# Design review: a nanobody against acylphosphatase

The target is an acylphosphatase from Apocrita, and the sequence may represent one domain of the protein.

Target sequence: MQAVDDPLCREPLISVEFEVFGKVQGVYFPKYVKDICLQLKICGWVKNSKTGTILGKMQGPRALVDQMAQWLTSVGSPGSEIHHCEFTNWETVTKQQYQGFMIRF

Starting nanobody: DVQLVESGGGLVQAGGSLRLSCAASGFTSSDSFEYWGRQAPGKGREWVSGIMVLIGYTAYASSVKGRFTISRDNAKNTLYLQMNNLKPEDTALYYCVKLATYYSESTGSLYVPQYWGQGTQVTVSS

This is the structural model for those sequences.
Amino acid sequence: MQAVDDPLCREPLISVEFEVFGKVQGVYFPKYVKDICLQLKICGWVKNSKTGTILGKMQGPRALVDQMAQWLTSVGSPGSEIHHCEFTNWETVTKQQYQGFMIRF
Amino acid sequence: DVQLVESGGGLVQAGGSLRLSCAASGFTSSDSFEYWGRQAPGKGREWVSGIMVLIGYTAYASSVKGRFTISRDNAKNTLYLQMNNLKPEDTALYYCVKLATYYSESTGSLYVPQYWGQGTQVTVSS
């Protein structure tokens, strides 16, 4: 039996960076990201960038990272207008490298 | 073959109720984000309500909160929108969207393609 088919095999942990473009600052976007990621037990950080975007990094099980990426692309905080979202530098990691999820300034 | 088919639209008087359904086929996972959007005549698309299937997380646009309820029947692979206390401004083509995620090894990027249904018309008379 392959390790992928083993029910005890852990789902891979994904680390990915994101940048959200649009009318996304001044609408509590980082707070919504933090709250959702804490609920999903995704670790990392998020901030308002100097160029008007939302920047961050998230790490967690692939299924949860997938859902968070989908939220960042399609929903965002109330009042936001998302033009597009870029996800870069994805990789698998052996463990989550941040304690919780933090808003950076 | 991936398809999303909406049903349950129609004409209803203000104050009335409708339940929309979105039947998905060709998808093998219940752990993607799904949402309802709407488009009124001559206006842009508006996000209405979404659900993160894996954890049952739900969200609503402020214009519908308290009146609409999103839900899912995983056994039928069907997304629902219960719409109560309908108003003329709720008149629109309602469509469901299901998201997927693709990881590119060659670019190091993650992509989030969307699959759309054709929509079902809801008309609320005053």

The site centres on the target's helical stretch from R62 to V75. Target I36 and L40 lie on a neighbouring helix, I14 and F87 on strands, and N89 and W90 in a loop. Numbering is sequential along each chain and follows no antibody scheme. All structures and effects on binding described here are inferred by computation, not measured.

Each step edits the incumbent, the best design so far, beginning with the starting nanobody.

## 1. Positions 31, 105 and 108

The edits are D to N at position 31, E to Y at position 105 and G to R at position 108. In CDR1, D31 makes a backbone hydrogen bond to target Q67. In CDR3, E105 rests on target W90, and G108 pairs with the backbone of target N89 and W90.

The variant ranks higher and becomes the incumbent. N31 meets target A63 and makes a backbone hydrogen bond to Q70, while Y105 stays on target W90. R108 keeps the backbone pairing and also lies against target N89 and W90. Better coverage of that loop may explain the gain, though no edit is isolated.

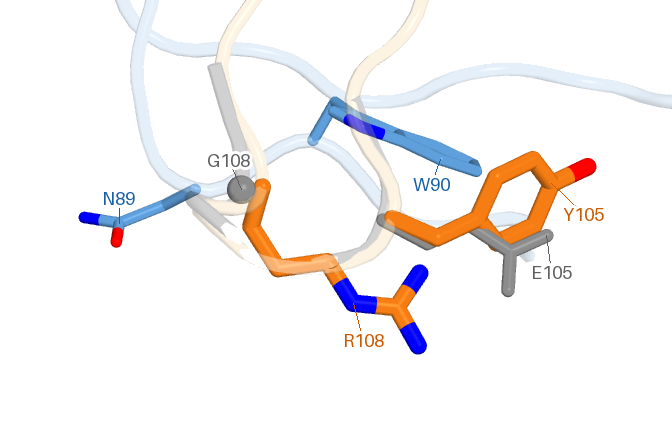
G to R at position 108 and E to Y at position 105, with old side chains gray, new ones orange, and target N89 and W90 blue. In every panel, a dashed line is a polar contact in that particular model; only those that persist from model to model count as bonds in the text.

## 2. Positions 35 and 103

This step combines Y to W at position 35 with Y to I at position 103. Y35 only grazes target S74. Y103 sits among target I14, R62, D66 and W90 and hydrogen-bonds to D66.

The modelled interface deteriorates sharply, and the incumbent stays. No reliable pose emerges. Isoleucine lacks tyrosine's ring and hydroxyl, and tryptophan adds bulk, so either edit could be responsible.

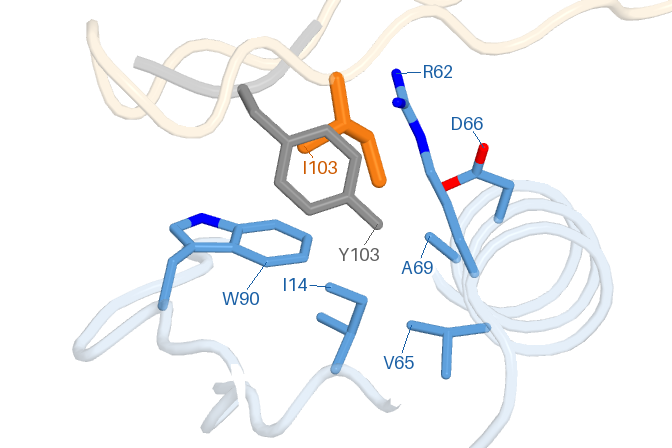
Y to I at position 103, with target I14, R62, D66 and W90.

## 3. Position 103

The sole edit is Y to A at position 103, removing the side chain that contacts target I14, R62, D66 and W90.

This design ranks far lower and is dropped. A103 only brushes target R62, and the pose shifts, with binder N31 leaving target A63 and binder F33 leaving target V75. Such distant effects suggest that the tyrosine helps set the orientation of the whole nanobody.

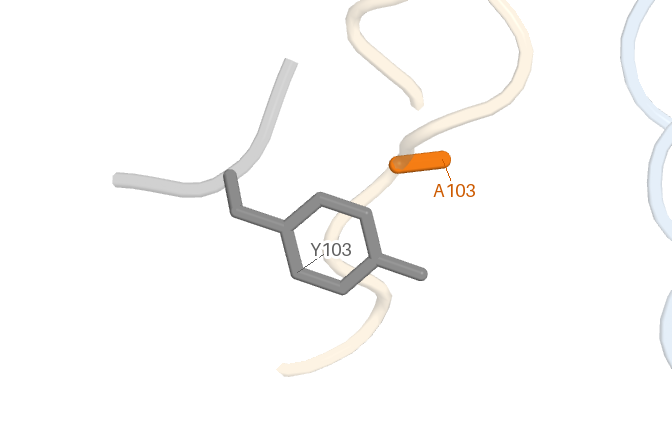
Y to A at position 103, with the old binder laid onto the new pose.

## 4. Position 54

In CDR2, the edit is L to A at position 54. The leucine lies against target A63 and Q67.

The ranking is essentially unchanged, so the incumbent keeps L54. A54 makes a backbone hydrogen bond to target Q67, while binder F33, M52 and L99 gain contact with target W71, L40 and S74, respectively. These gains may offset the leucine's lost packing.

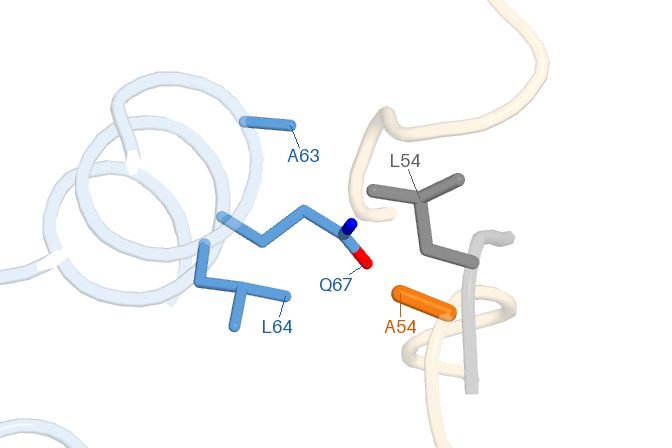
L to A at position 54, beside target A63, L64 and Q67.

## 5. Positions 33 and 53

The edits are F to Y at position 33 and V to N at position 53. F33 contacts target Q70 and V75, with a backbone hydrogen bond to Q70. V53 scarcely reaches target Q67.

Together they are expected to help, and both carry forward. Y33 keeps the backbone bond and covers target S74 and V75, while N53 remains marginal. Binder L54 and I55 gain backbone hydrogen bonds to target Q67. CDR2 may therefore sit better against the helix, but neither edit can be credited alone.

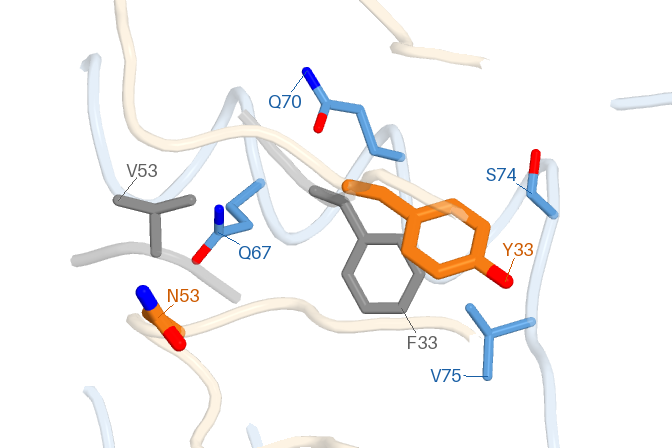
F to Y at position 33 and V to N at position 53, with target Q67, Q70, S74 and V75.

## 6. Position 54

L to A at position 54 returns, now alongside binder Y33 and N53. Here L54 touches target L64 and Q67 and has a backbone hydrogen bond to Q67.

The modelled interface improves, and A54 joins the incumbent. It retains the backbone bond. Binder N31 gains contact with target A63 and a hydrogen bond to D66, although some contacts elsewhere are lost. Since the same edit is neutral in step 4, the benefit of a small side chain probably depends on the surrounding residues.

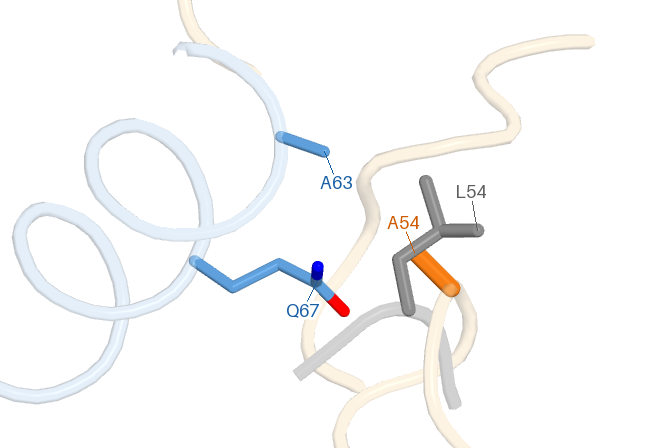
L to A at position 54 near target A63 and Q67, with the old binder laid onto the new pose.

## 7. Position 101

The edit is T to K at position 101. This CDR3 threonine rests on target D66 and hydrogen-bonds to both the D66 backbone and Q70.

Lysine is expected to hurt badly, and T101 stays. K101 finds no stable contact, the pose moves, and binder N31 loses target A63 and D66. Although an acidic residue is available to attract it, lysine is probably too long for a place where threonine bonds close to the helix.

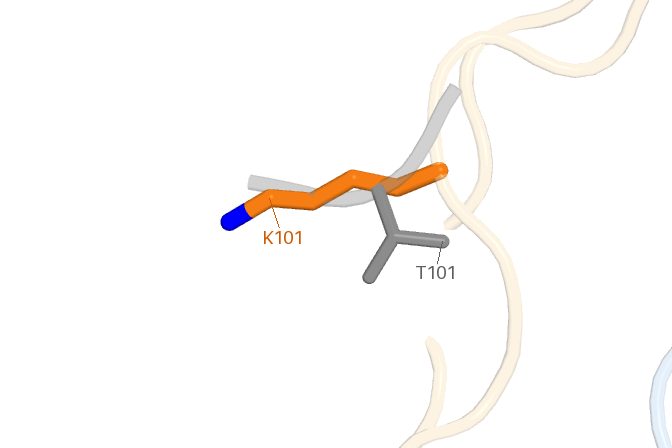
T to K at position 101, with the old binder laid onto the new pose.

## 8. Positions 32 and 103

This step pairs S to D at position 32 with Y to R at position 103. S32 skims target Q67 and Q70. Y103 contacts target I14, R62 and W90 and hydrogen-bonds to D66.

The pair ranks far lower, and neither edit is kept. D32 hydrogen-bonds to target Q70. R103 forms a salt bridge with target D66, but loses I14 and comes close to the positively charged R62. Binder N31 also loses its bond to target D66. Repulsion and lost aromatic packing may outweigh the new bonds, though D32 could contribute.

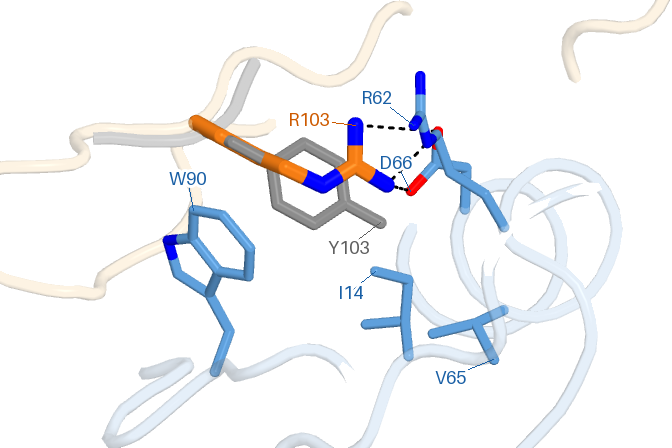
Y to R at position 103, among target I14, R62, D66 and W90.

## 9. Positions 31 and 99

The edits are N to T at position 31 and L to A at position 99. N31 touches target A63 and hydrogen-bonds to D66, with a backbone bond to Q70. L99 lies against target Q70 and S74.

The modelled interface deteriorates severely, leaving the incumbent in place. The variant cannot be placed with confidence. Both replacements shorten side chains that reach the central helix and may remove support there, but their effects cannot be separated.

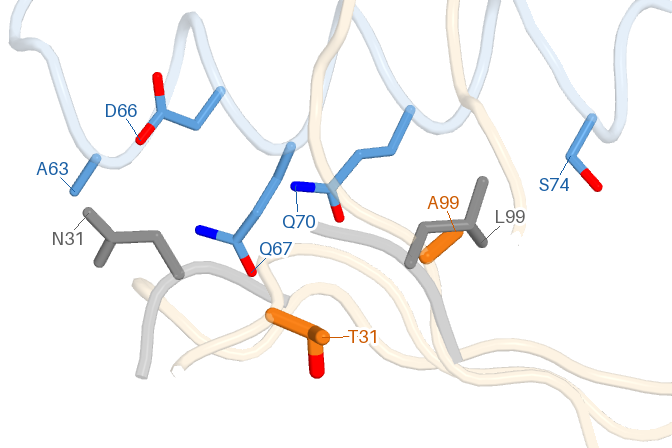
N to T at position 31 and L to A at position 99, laid onto the earlier pose beside target A63, D66, Q70 and S74.

## 10. Position 32

The edit is S to Y at position 32, where serine has only glancing contact with target Q67 and Q70.

The variant ranks lower, so S32 remains. Y32 engages those residues no more closely. Binder N31 loses packing against target D66, while binder M52 and I55 pick up target W71 and L40, respectively. These mixed changes do not clearly explain the decline.

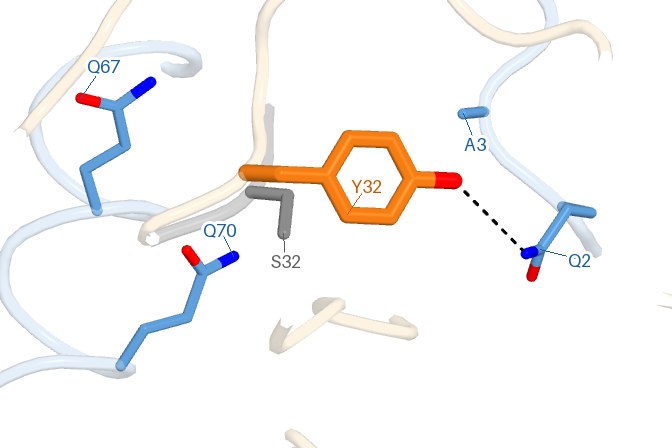
S to Y at position 32, with target Q2, A3, Q67 and Q70.

## 11. Positions 33, 35 and 103

The edits are Y to P at position 33, Y to R at position 35 and Y to I at position 103. Y33 covers target Q70, W71 and V75, with a backbone bond to Q70. Y35 contacts target S74 and V75 and hydrogen-bonds to S74. Y103 sits among target I14, R62, D66 and W90.

The combination is expected to hurt greatly and is discarded. No dependable pose is found. Losing these aromatic rings plausibly removes much of the packing, and proline also constrains the backbone, but each edit's share is unknown.

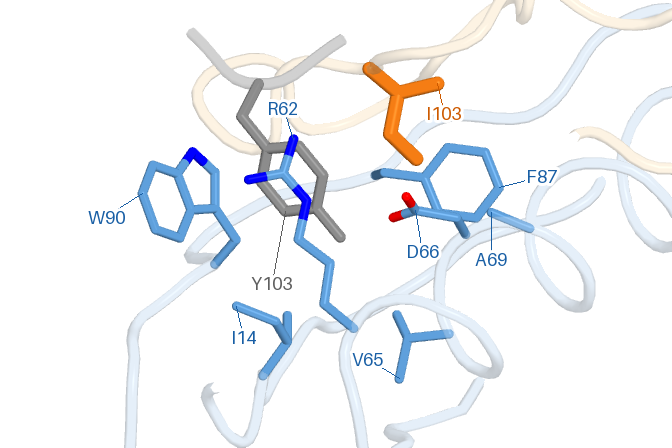
Y to I at position 103, laid onto the earlier pose near target I14, R62, D66, F87 and W90.

## 12. Position 57

The edit is Y to F at position 57. This CDR2 tyrosine leans on target Q39 and hydrogen-bonds to it.

The modelled interface deteriorates, and Y57 is retained. F57 touches target Q39 and L40 but cannot make the hydrogen bond. Binder N31 also loses its bonds to target D66 and Q70. The hydroxyl appears to be worth more than the added hydrophobic contact.

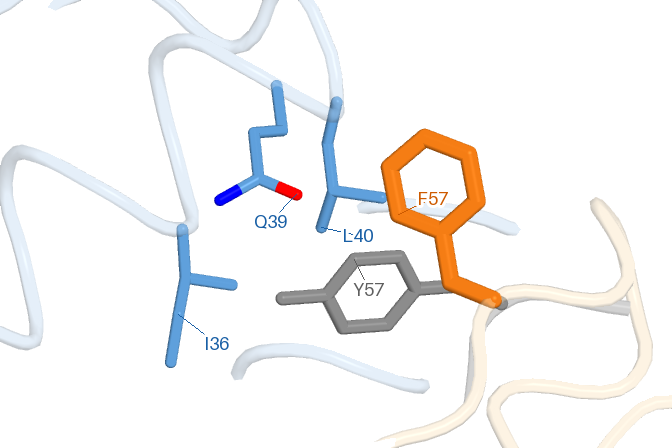
Y to F at position 57, beside target I36, Q39 and L40.

## 13. Position 100

The edit is A to Q at position 100. The alanine makes minimal contact with target Q70.

The variant ranks about level with the incumbent, which keeps A100. Q100 likewise only grazes target Q70, suggesting that the longer side chain fits but finds no useful partner.

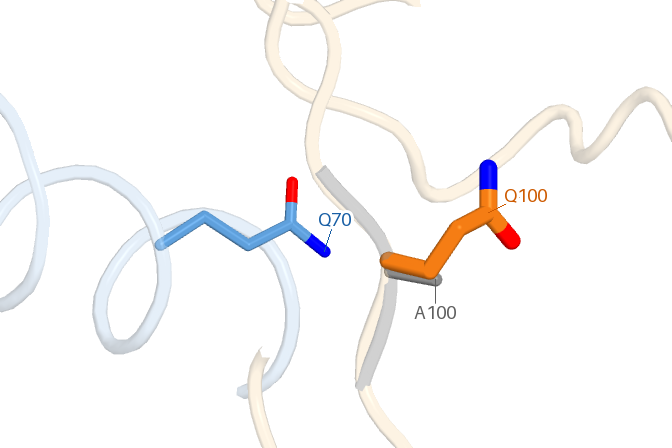
A to Q at position 100, near target Q70.

## 14. Positions 108 and 110

This step combines R to Q at position 108 with L to F at position 110. R108 lies along target N89 and W90 and pairs with their backbone. L110 nestles against target V16, F87 and W90 and pairs with the F87 backbone.

The design ranks far lower, and the incumbent stands. Q108 retains only the backbone bond to target W90. F110 keeps the hydrophobic contacts and adds target A69, but loses the backbone bond to F87. Disrupted backbone pairing is a likely cause, whether it stems from the larger ring, the missing arginine or both.

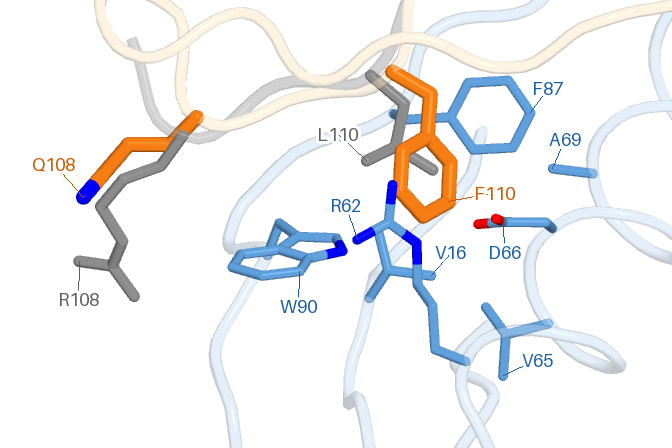
L to F at position 110 and R to Q at position 108, with target V16, A69, F87 and W90.

## 15. Position 103

The edit is Y to Q at position 103, replacing the tyrosine that contacts target I14, R62 and W90 and hydrogen-bonds to D66.

Glutamine is expected to hurt and is not adopted. Q103 hydrogen-bonds to target R62 and touches W90, but loses I14 and D66. Binder S104 and L110 lose their backbone bonds to the target, although binder R108 gains a salt bridge with target E91. The penalty is smaller than with alanine, perhaps because glutamine still fills part of the space.

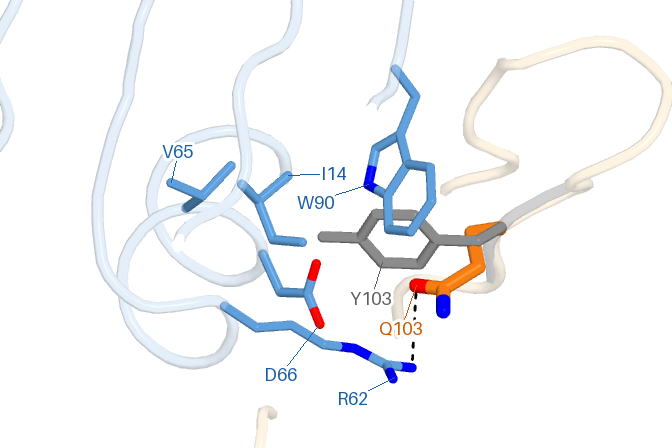
Y to Q at position 103, among target I14, R62, D66 and W90.

## 16. Positions 99 and 112

The edits are L to H at position 99 and V to L at position 112. L99 contacts target Q70 and S74, and V112 meets target Q70, T73 and F87.

The modelled interface deteriorates greatly, and both edits are dropped. H99 stays on target Q70 and hydrogen-bonds to S74, while L112 trades target T73 for A69. Binder N31 loses its bonds to target D66 and Q70. The altered shapes may disturb how the nanobody sits on the helix, though neither edit is tested alone.

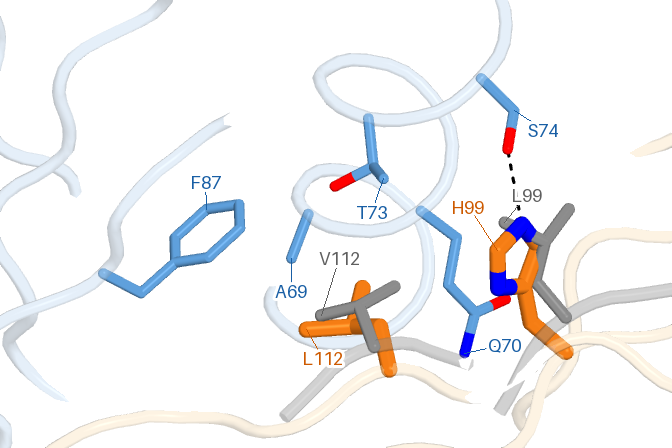
V to L at position 112 and L to H at position 99, with target A69, Q70, T73, S74 and F87.

## The resulting design

The best design is the incumbent from step 6: DVQLVESGGGLVQAGGSLRLSCAASGFTSSNSYEYWGRQAPGKGREWVSGIMNAIGYTAYASSVKGRFTISRDNAKNTLYLQMNNLKPEDTALYYCVKLATYYSYSTRSLYVPQYWGQGTQVTVSS

It carries N31, Y33, N53, A54, Y105 and R108 in place of the starting residues. It ranks far higher than the starting nanobody, and its interface is predicted with confidence.

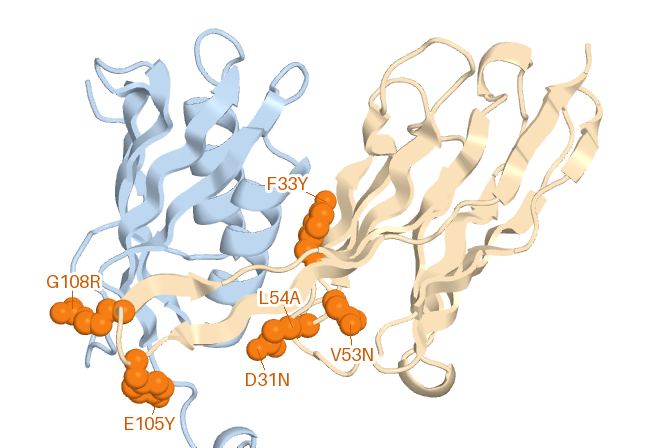
The whole final complex, with the target pale blue, the binder pale orange and side chains that differ from the start as orange spheres.

## What this target wants from a binder

The predictions favor a binder that fits closely along the target helix around D66, Q67 and Q70, while CDR3 pairs with the backbone of target F87, N89 and W90.

Single edits give the clearest guidance. They favor tyrosine at binder position 103, for packing against target I14, R62 and W90 and a hydrogen bond to D66. Position 101 suits a short polar threonine, and position 57 a tyrosine whose hydroxyl can reach target Q39. Alanine at 54 is favored once binder Y33 and N53 are present.

Combined edits give less certain support to the binder's polar N31, aromatic Y33 and Y35, and aliphatic L99, L110 and V112, as well as Y105 and R108 over target W90.

The predictions disfavor shrinking binder Y103, placing lysine at 101 or tyrosine at 32, and removing the hydroxyl at 57. More tentatively, they argue against positive charge beside target R62 and against edits that disturb the CDR3 backbone pairing, even where those edits add a new contact.